Engineer: The target is an acyl-CoA thioesterase from Eubacteriales: MRTLEEVKEFFQNDVYATGTTGIEILEARPGYAKVSLSIDERHMNAANRVMGAVYYTMADFAFAVANNYDMEEAVTVTLSSQISFLSAAKGNRLFAEARVLKEGYGTTFYTVEVMDELGTQIAMVSSSGYRMHRT

The starting antibody Fv is: VH: QVQLQESGPGLVKPSETLSLTCAVSGYSINKDSRWGWIRQPPGKGLEWIGSILLVEYTYYNPSLKSRVTISVDTSKNQFSLKLSSVTAADTAVYYCAGSRLSEGKLANWGQGTLVTVSS VL: QSVLTQPPSVSAAPGQKVTISCSGSSSVKDSAFFSWYQQLPGTAPKKLIYDNKYRPSGIPDRFSGSKSGTSATLGITGLQTGDEADYYCGTDLSFAYWVFGGGTKLEIK

Backbone model:
């Protein structure tokens, strides 16, 4: 099982998520990941609200980390995602938490919850993916 | 290998502040770890009091939130609990617990310390 | 009322199998991850199961966990007298809030 440091090193290559958006990986293990983001001006839309794509980017990255933190056995790609926006962010730091709901040989299903450090439930994401097994 | 040890007064008077410290050994408290407090009244079940994440963000049981403060002193490798305005209902064994973020929640526990609230 | 409900006690004979249930209220999400803790008399709790079904290193495989919806089950086979303890389930809620069940006393006859 890979260490958190090894996971962070691998996922540094997701430059849009980790560089441009600024997402950090906090936890990664089988069927689970938690990531965070400090909100700044890069994330704001013209109406001075956090752009919805930021929440989705966090959720999709958390899904990718949870499924691909160890790529020796299989590589998972996203097939579909649905995001529901529940509330505006009230704090300054976001979290996205990906949890496996169901897992088959070729498909996987996750929920990803987006919240802030105050506990505001900002968004809920349902994601499905396809596992491409090696050999 | 990570070890936790509670310390503090075993007797606290009503209306005063209960104050405990947890010393951590075998691991340096940092941004990749989570620490918290749980209590257990004599003969009763476990109650989560609160936790601190990333050495900065605190989360408290809503029933206790107005009275609880959890903090970290990284220079001493310790974290602490303060529970204000105590009553006899706060008599319990207090456990500190924590883990690296990679270990999940509440992986390592201290042995517990009894705190009695009595006049 | 309780977020996580456990039976107050269960009993079984040595060598038998027992299950301990943990039922979540409507505040527990379908995606919830459950942990189980053993508390031997006079000792601190010890983690038996995390993320619904995984055992920490050193926990024998006669302890097993499973989840169905918002409910979790701890299974113990090959019961030994040393298994007599209180057992707690736990899960996290959406506000980074942890909650324990009320505990189940296992008696070995």
């Amino acid at each position: 099982m890979r260490t958190l440091e090894e996971v962070k090193e691998f996922f540094q290559n997701d430059v849009y998520a980790t560089g441009t958006t600024g997402i950090e990986i906090l936890e990664a293990r089988p069927g689970y990941a938690k990531v965070s983001l400090s909100i700044d001006e890069r994330h704001m839309n013209a109406a001075n609200r956090v752009m919805g794509a930021v929440y989705y980017t966090m959720a999709d990255f958390a899904f990718a980390v949870a499924n691909n933190y160890d790529m020796e056995e299989a590589v998972t790609v996203t097939l579909s995602s649905q995001i529901s926006f529940l509330s505006a962010a009230k704090g300054n730091r976001l979290f996205a938490e990906a949890r496996v709901l169901k897992e088959g040989y070729g498909t996987t299903f996750y929920t990803v919850e987006v919240m802030d450090e105050l506990g505001t439930q900002i968004a809920m994401v349902s994601s499905s993916g396809y596992r491409m097994h090696r050999t | 290998q990570v070890q936790l040890q509670e310390s503090g007064p075993g007797l606290v008077k009503p209306s005063e502040t209960l104050s405990l410290t947890c010393a951590v050994s075998g691991y340096s408290i940092n941004k990749d770890s989570r620490w918290g407090w749980i209590r257990q009244p004599p003969g009763k079940g476990l109650e989560w009091i609160g936790s601190i994440l990333l050495v900065e963000y605190t989360y408290y049981n809503p029933s206790l939130k107005s009275r609880v403060t959890i903090s970290v002193d990284t220079s001493k490798n310790q974290f602490s609990l303060k529970l204000s305005s105590v009553t006899a209902a706060d008599t319990a064994v207090y456990y500190c617990a924590g883990s690296r973020l990679s270990e999940g929640k509440l992986a390592n526990w201290g042995q517990g310390t009894l705190v009695t609230v009595s006049s | 009322q309780s977020v996580l409900t456990q039976p107050p006690s269960v009993s079984a004979a040595p060598g038998q199998k027992v299950t301990i249930s943990c039922s979540g209220s409507s505040s527990v999400k379908d995606s919830a991850f459950f942990s189980w803790y053993q508390q031997l008399p006079g000792t601190a709790p010890k983690k038996l199961i995390y993320d619904n079904k995984y055992r920490p290193s050193g926990i024998p495989d006669r302890f097993s966990g499973s989840k169905s919806g918002t409910s979790a089950t701890l299974g113990i086979t090959g019961l030994q007298t040393g298994d007599e303890a209180d057992y707690y389930c736990g899960t996290d809620l959406s506000f980074a809030y942890w909650v324990f069940g009320g505990g189940t006393k296992l008696e070995i006859k």

How does it sit?

Analyst: Numbering each chain sequentially, heavy-chain L54 and L101 rest against target L26, and heavy-chain Y57 against target R93 and E117. Light-chain K29, D51 and D92 form salt bridges with target E113, R29 and R99, respectively. All structures and outcomes here are computed, not measured.

Engineer: The first trial mutates heavy-chain Y to F at position 57, L to F at 101 and S to G at 102. What happens?

Analyst: Originally Y57 hydrogen-bonds to target R93, L101 touches L26 and E27, and S102 grazes R29. Computed binding goes up sharply, making this the parent. F101 additionally reaches target T3, L4, V7 and A28, while F57 trades its hydrogen bond for contact with target F95. Broader nonpolar packing probably helps, though no mutation is isolated.

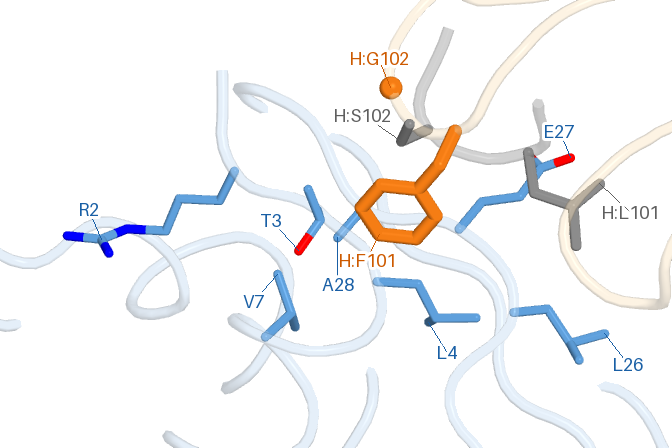
Heavy-chain L to F at 101 and S to G at 102 (old gray, new orange), near target L4, V7 and L26 (blue). These views use one predicted model apiece and draw its polar contacts as dashes; some don't hold up in repeat predictions, and the text doesn't count them.

Engineer: What about heavy-chain G to V at position 102, with light-chain F to Q at 33 and Y to V at 54?

Analyst: G102 skims target M1, A28 and R29, F33 contacts Y32 and R99, and Y54 grazes P30. The modelled interaction gets much weaker. No reliable pose emerges to explain why.

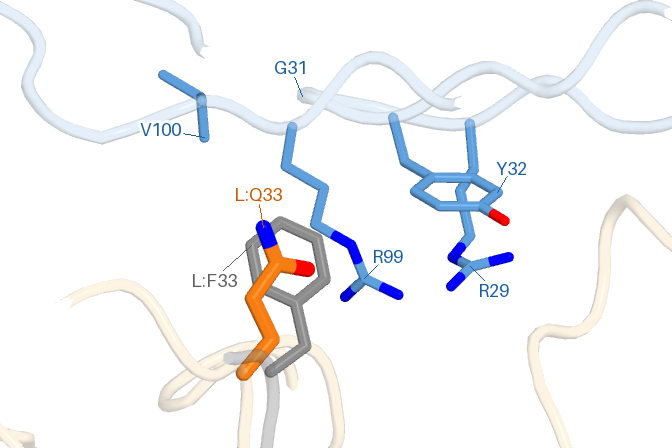
Light-chain F to Q at 33, overlaid on the parent's pose near target Y32 and R99.

Engineer: And heavy-chain G to K at position 102 and G to D at 104, with light-chain F to S at 95?

Analyst: Both glycines brush target R29, and the phenylalanine lies against target F95 and M115. This is computed to be strongly unfavorable. The variant's placement is uncertain, leaving the cause open.

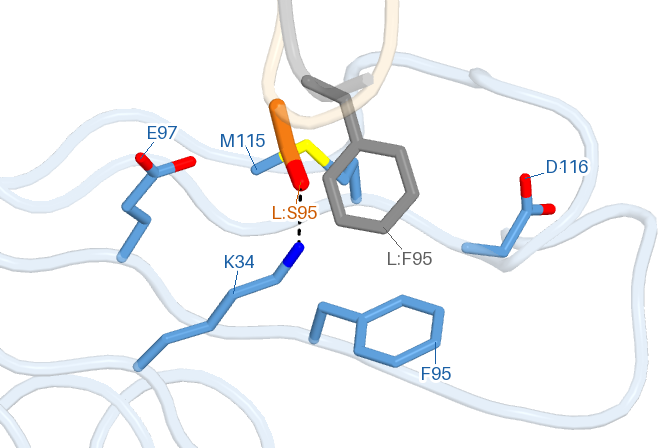
Light-chain F to S at 95, near target F95 and M115.

Engineer: How about heavy-chain K to P at position 105, with light-chain F to M at 33 and Y to R at 97?

Analyst: K105 sits near target R99, F33 touches Y32 and R99, and Y97 lacks a stable contact. The modelled interaction gets stronger, and this becomes the parent. P105 grazes target R29, M33 keeps both partners, and R97 stays unengaged. Removing a repulsion between positive charges may help, although light-chain D92 loses its salt bridge.

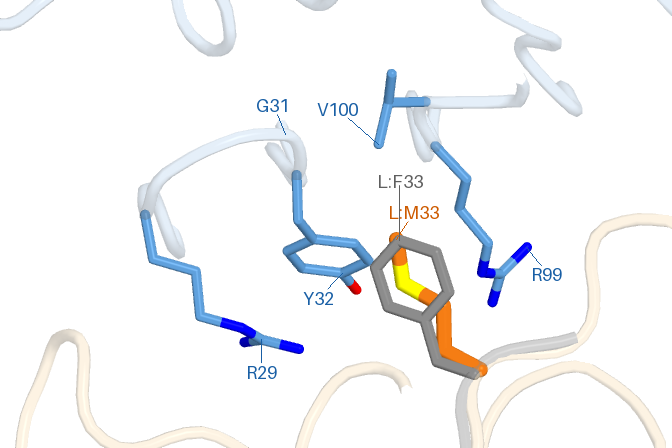
Light-chain F to M at 33, beside target Y32 and R99.

Engineer: What of heavy-chain L to F at position 54 and F to Y at 101, with light-chain F to T at 95?

Analyst: L54 touches target L26 and F95, F101 spans the L4, V7 and L26 patch, and light-chain F95 meets target K34, F95, E97 and M115. Computed binding goes down steeply. F54 keeps its partners, Y101 hydrogen-bonds to the target A28 backbone but loses V7 and L26, and T95 retains only M115. Polar groups seem poor substitutes for this packing.

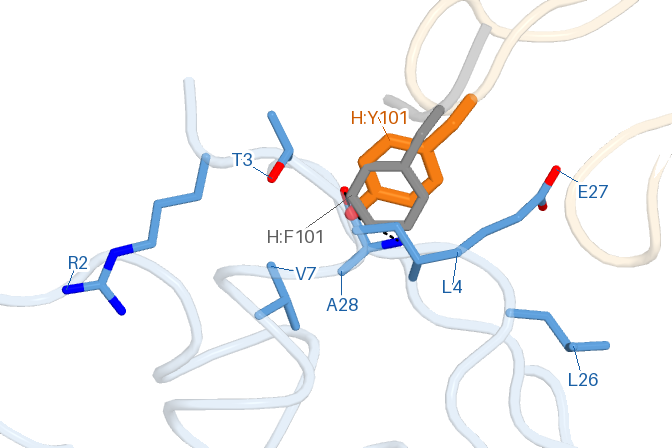
Heavy-chain F to Y at 101, near target L4 and A28.

Engineer: And heavy-chain R to Y at position 34 and T to A at 58?

Analyst: Neither holds a steady contact in the parent. The pair is computed to be favorable and is carried forward. Y34 lies against target K34 and hydrogen-bonds to it, A58 stays unengaged, and light-chain D92 regains its salt bridge. Tyrosine plausibly suits a neighboring lysine better than positive arginine does.

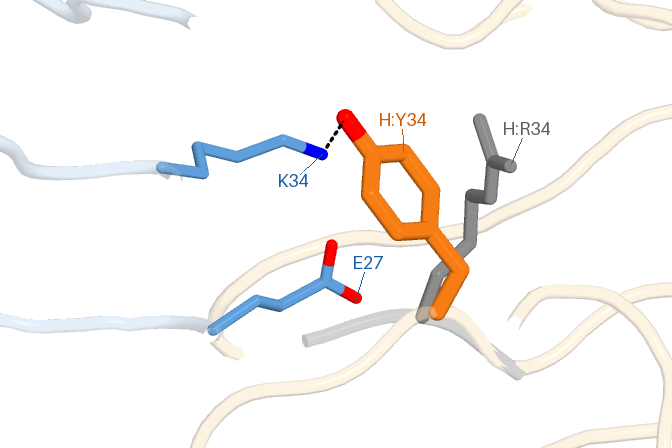
Heavy-chain R to Y at 34, near target E27 and K34.

Engineer: What follows heavy-chain F to I at position 57, with light-chain S to D at 31 and F to V at 95?

Analyst: F57 covers target R93, F95 and E117, S31 touches R99, and light-chain F95 meets target F95 and M115. The modelled interaction gets far weaker. I57 keeps only E117, D31 hydrogen-bonds to target T111 instead, and V95 keeps its partners. Lost aromatic surface may be responsible.

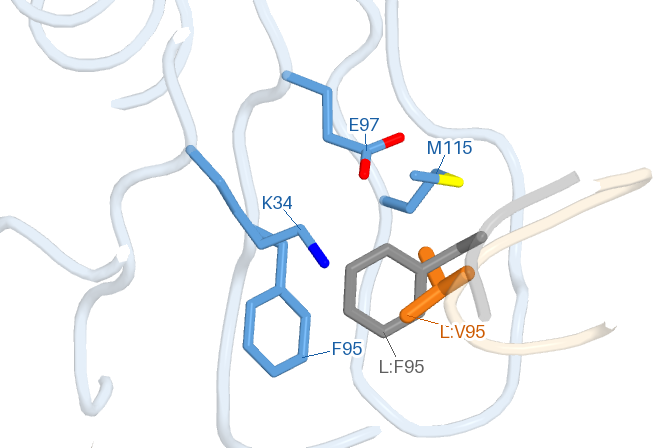
Light-chain F to V at 95, near target F95 and M115.

Engineer: Suppose the mutations are heavy-chain L to E at position 54, F to H at 101 and P to Y at 105?

Analyst: L54 contacts target L26 and F95, F101 covers its patch, and P105 skims R29. Computed binding goes far down. E54 gains a salt bridge to target R93 but approaches negative E24, H101 holds only L4, and Y105 has no steady partner. New polar bonds apparently cannot replace the lost packing.

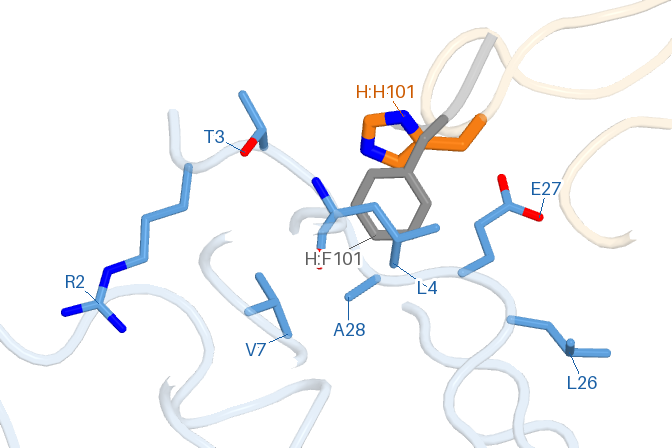
Heavy-chain F to H at 101, near target L4, V7 and L26.

Engineer: And heavy-chain G to S at position 102, with light-chain S to T at 31?

Analyst: G102 lightly contacts target M1, A28 and R29, while S31 rests on R99. The result is computed to be very unfavorable. T31 adds target L101 and S102 grazes R29, but heavy-chain F101 loses target T3, L4 and V7. Glycine may let the loop seat its neighbor's ring.

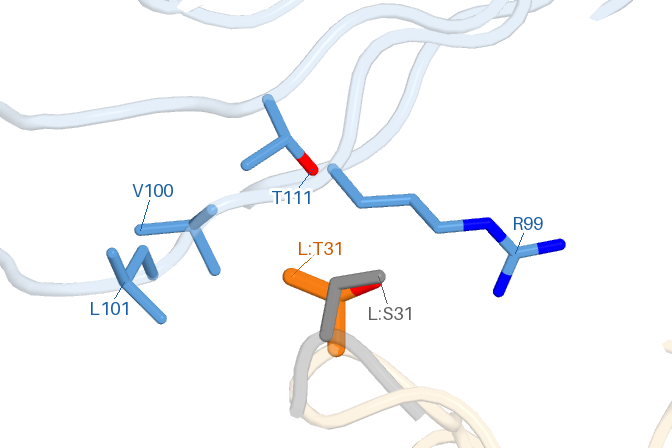
Light-chain S to T at 31, near target R99 and L101.

Engineer: What about heavy-chain F to Y at position 57 and G to S at 102, with light-chain D to R at 92?

Analyst: F57 meets target R93, F95 and E117, G102 brushes R29, and D92 pairs with R99 near E97. The modelled interaction gets much weaker. Without a dependable pose, repulsion from target R99 is only a guess.

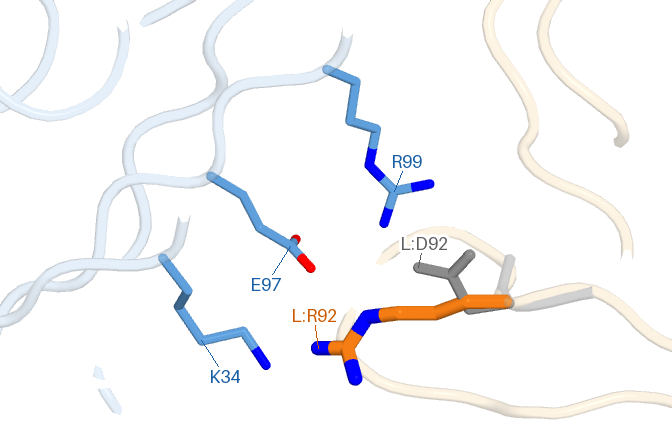
Light-chain D to R at 92, overlaid on the parent's pose near target E97 and R99.

Engineer: How does heavy-chain Y to W at position 34 fare, with light-chain S to T at 31 and D to H at 92?

Analyst: Y34 bonds to target K34, while S31 and D92 engage R99. Computed binding goes down heavily. The pose shifts, W34 and H92 lack steady contacts, and T31 only skims target R99 and L101. Losing the hydrogen bond and salt bridge probably matters.

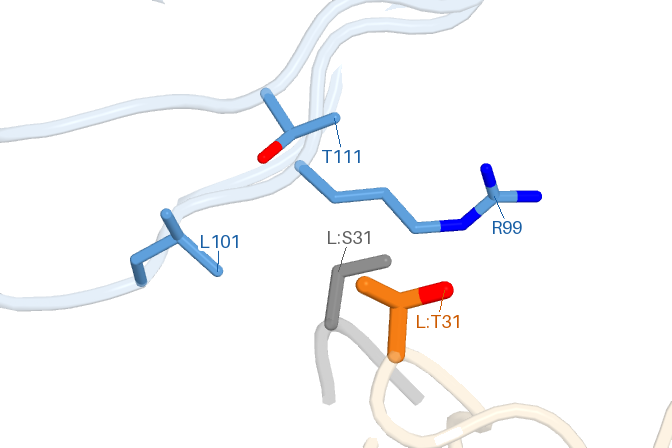
Light-chain S to T at 31, near target R99, L101 and T111.

Engineer: And heavy-chain L to F at position 106, with light-chain A to G at 96?

Analyst: Neither consistently touches the target. Computed binding is essentially unchanged, so the parent stays. The replacements also make no lasting contact, which likely explains it.

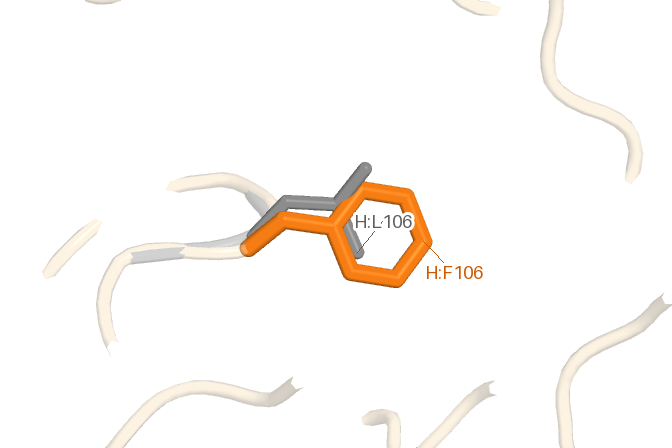
Heavy-chain L to F at 106, with no target residue close enough to draw.

Engineer: What of light-chain A to K at position 32 and D to T at 51?

Analyst: A32 grazes target R99, and D51 pairs with R29. This is computed to be highly unfavorable. K32 bridges to target E113 but sits near positive R99, while T51 offers R29 just a hydrogen bond. Poorer charge matching is a plausible cause.

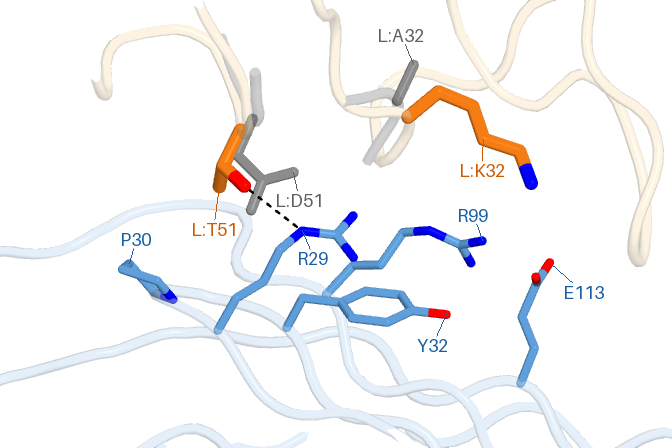
Light-chain D to T at 51 and A to K at 32, near target R29, R99 and E113.

Engineer: And heavy-chain L to Y at position 53, with light-chain M to L at 33?

Analyst: L53 touches target F95, and M33 touches Y32 and R99. The modelled interaction gets weaker. Y53 adds target L26, K34 and a hydrogen bond to E27, L33 keeps its partners, and light-chain K29 loses packing against target E113. These contacts do not clearly explain the decline.

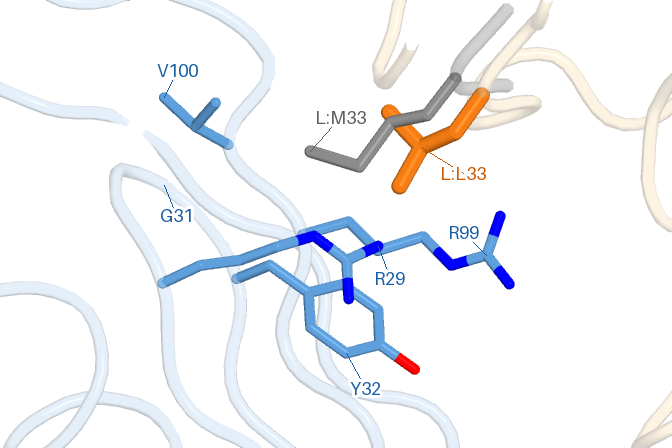
Light-chain M to L at 33, beside target Y32 and R99.

Engineer: Which design comes out best?

Analyst: The sixth trial's, with predicted binding far above the start: VH: QVQLQESGPGLVKPSETLSLTCAVSGYSINKDSYWGWIRQPPGKGLEWIGSILLVEFAYYNPSLKSRVTISVDTSKNQFSLKLSSVTAADTAVYYCAGSRFGEGPLANWGQGTLVTVSS VL: QSVLTQPPSVSAAPGQKVTISCSGSSSVKDSAMFSWYQQLPGTAPKKLIYDNKYRPSGIPDRFSGSKSGTSATLGITGLQTGDEADYYCGTDLSFARWVFGGGTKLEIK

It carries heavy-chain Y34, F57, A58, F101, G102 and P105, plus light-chain M33 and R97.

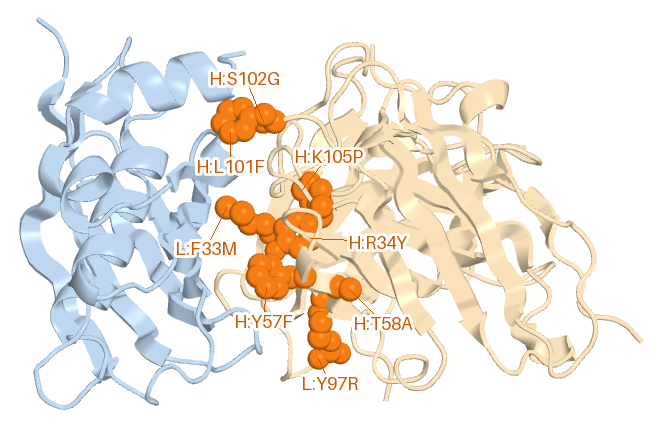
The final complex, target pale blue and binder pale orange, with mutated side chains as orange spheres.

Engineer: What does this target want?

Analyst: The predictions favor phenylalanine at heavy-chain 101 against target L4, V7 and L26, with glycine next door. Around target F95 they favor nonpolar heavy-chain L53, L54 and F57 and light-chain F95. Heavy-chain Y34 suits target K34, and acidic light-chain D51 and D92 suit target R29 and R99. They disfavor shrinking those phenylalanines or making them polar, enlarging heavy-chain G102, and placing positive charge near target R99. Because mutations come in groups, each preference remains an inference.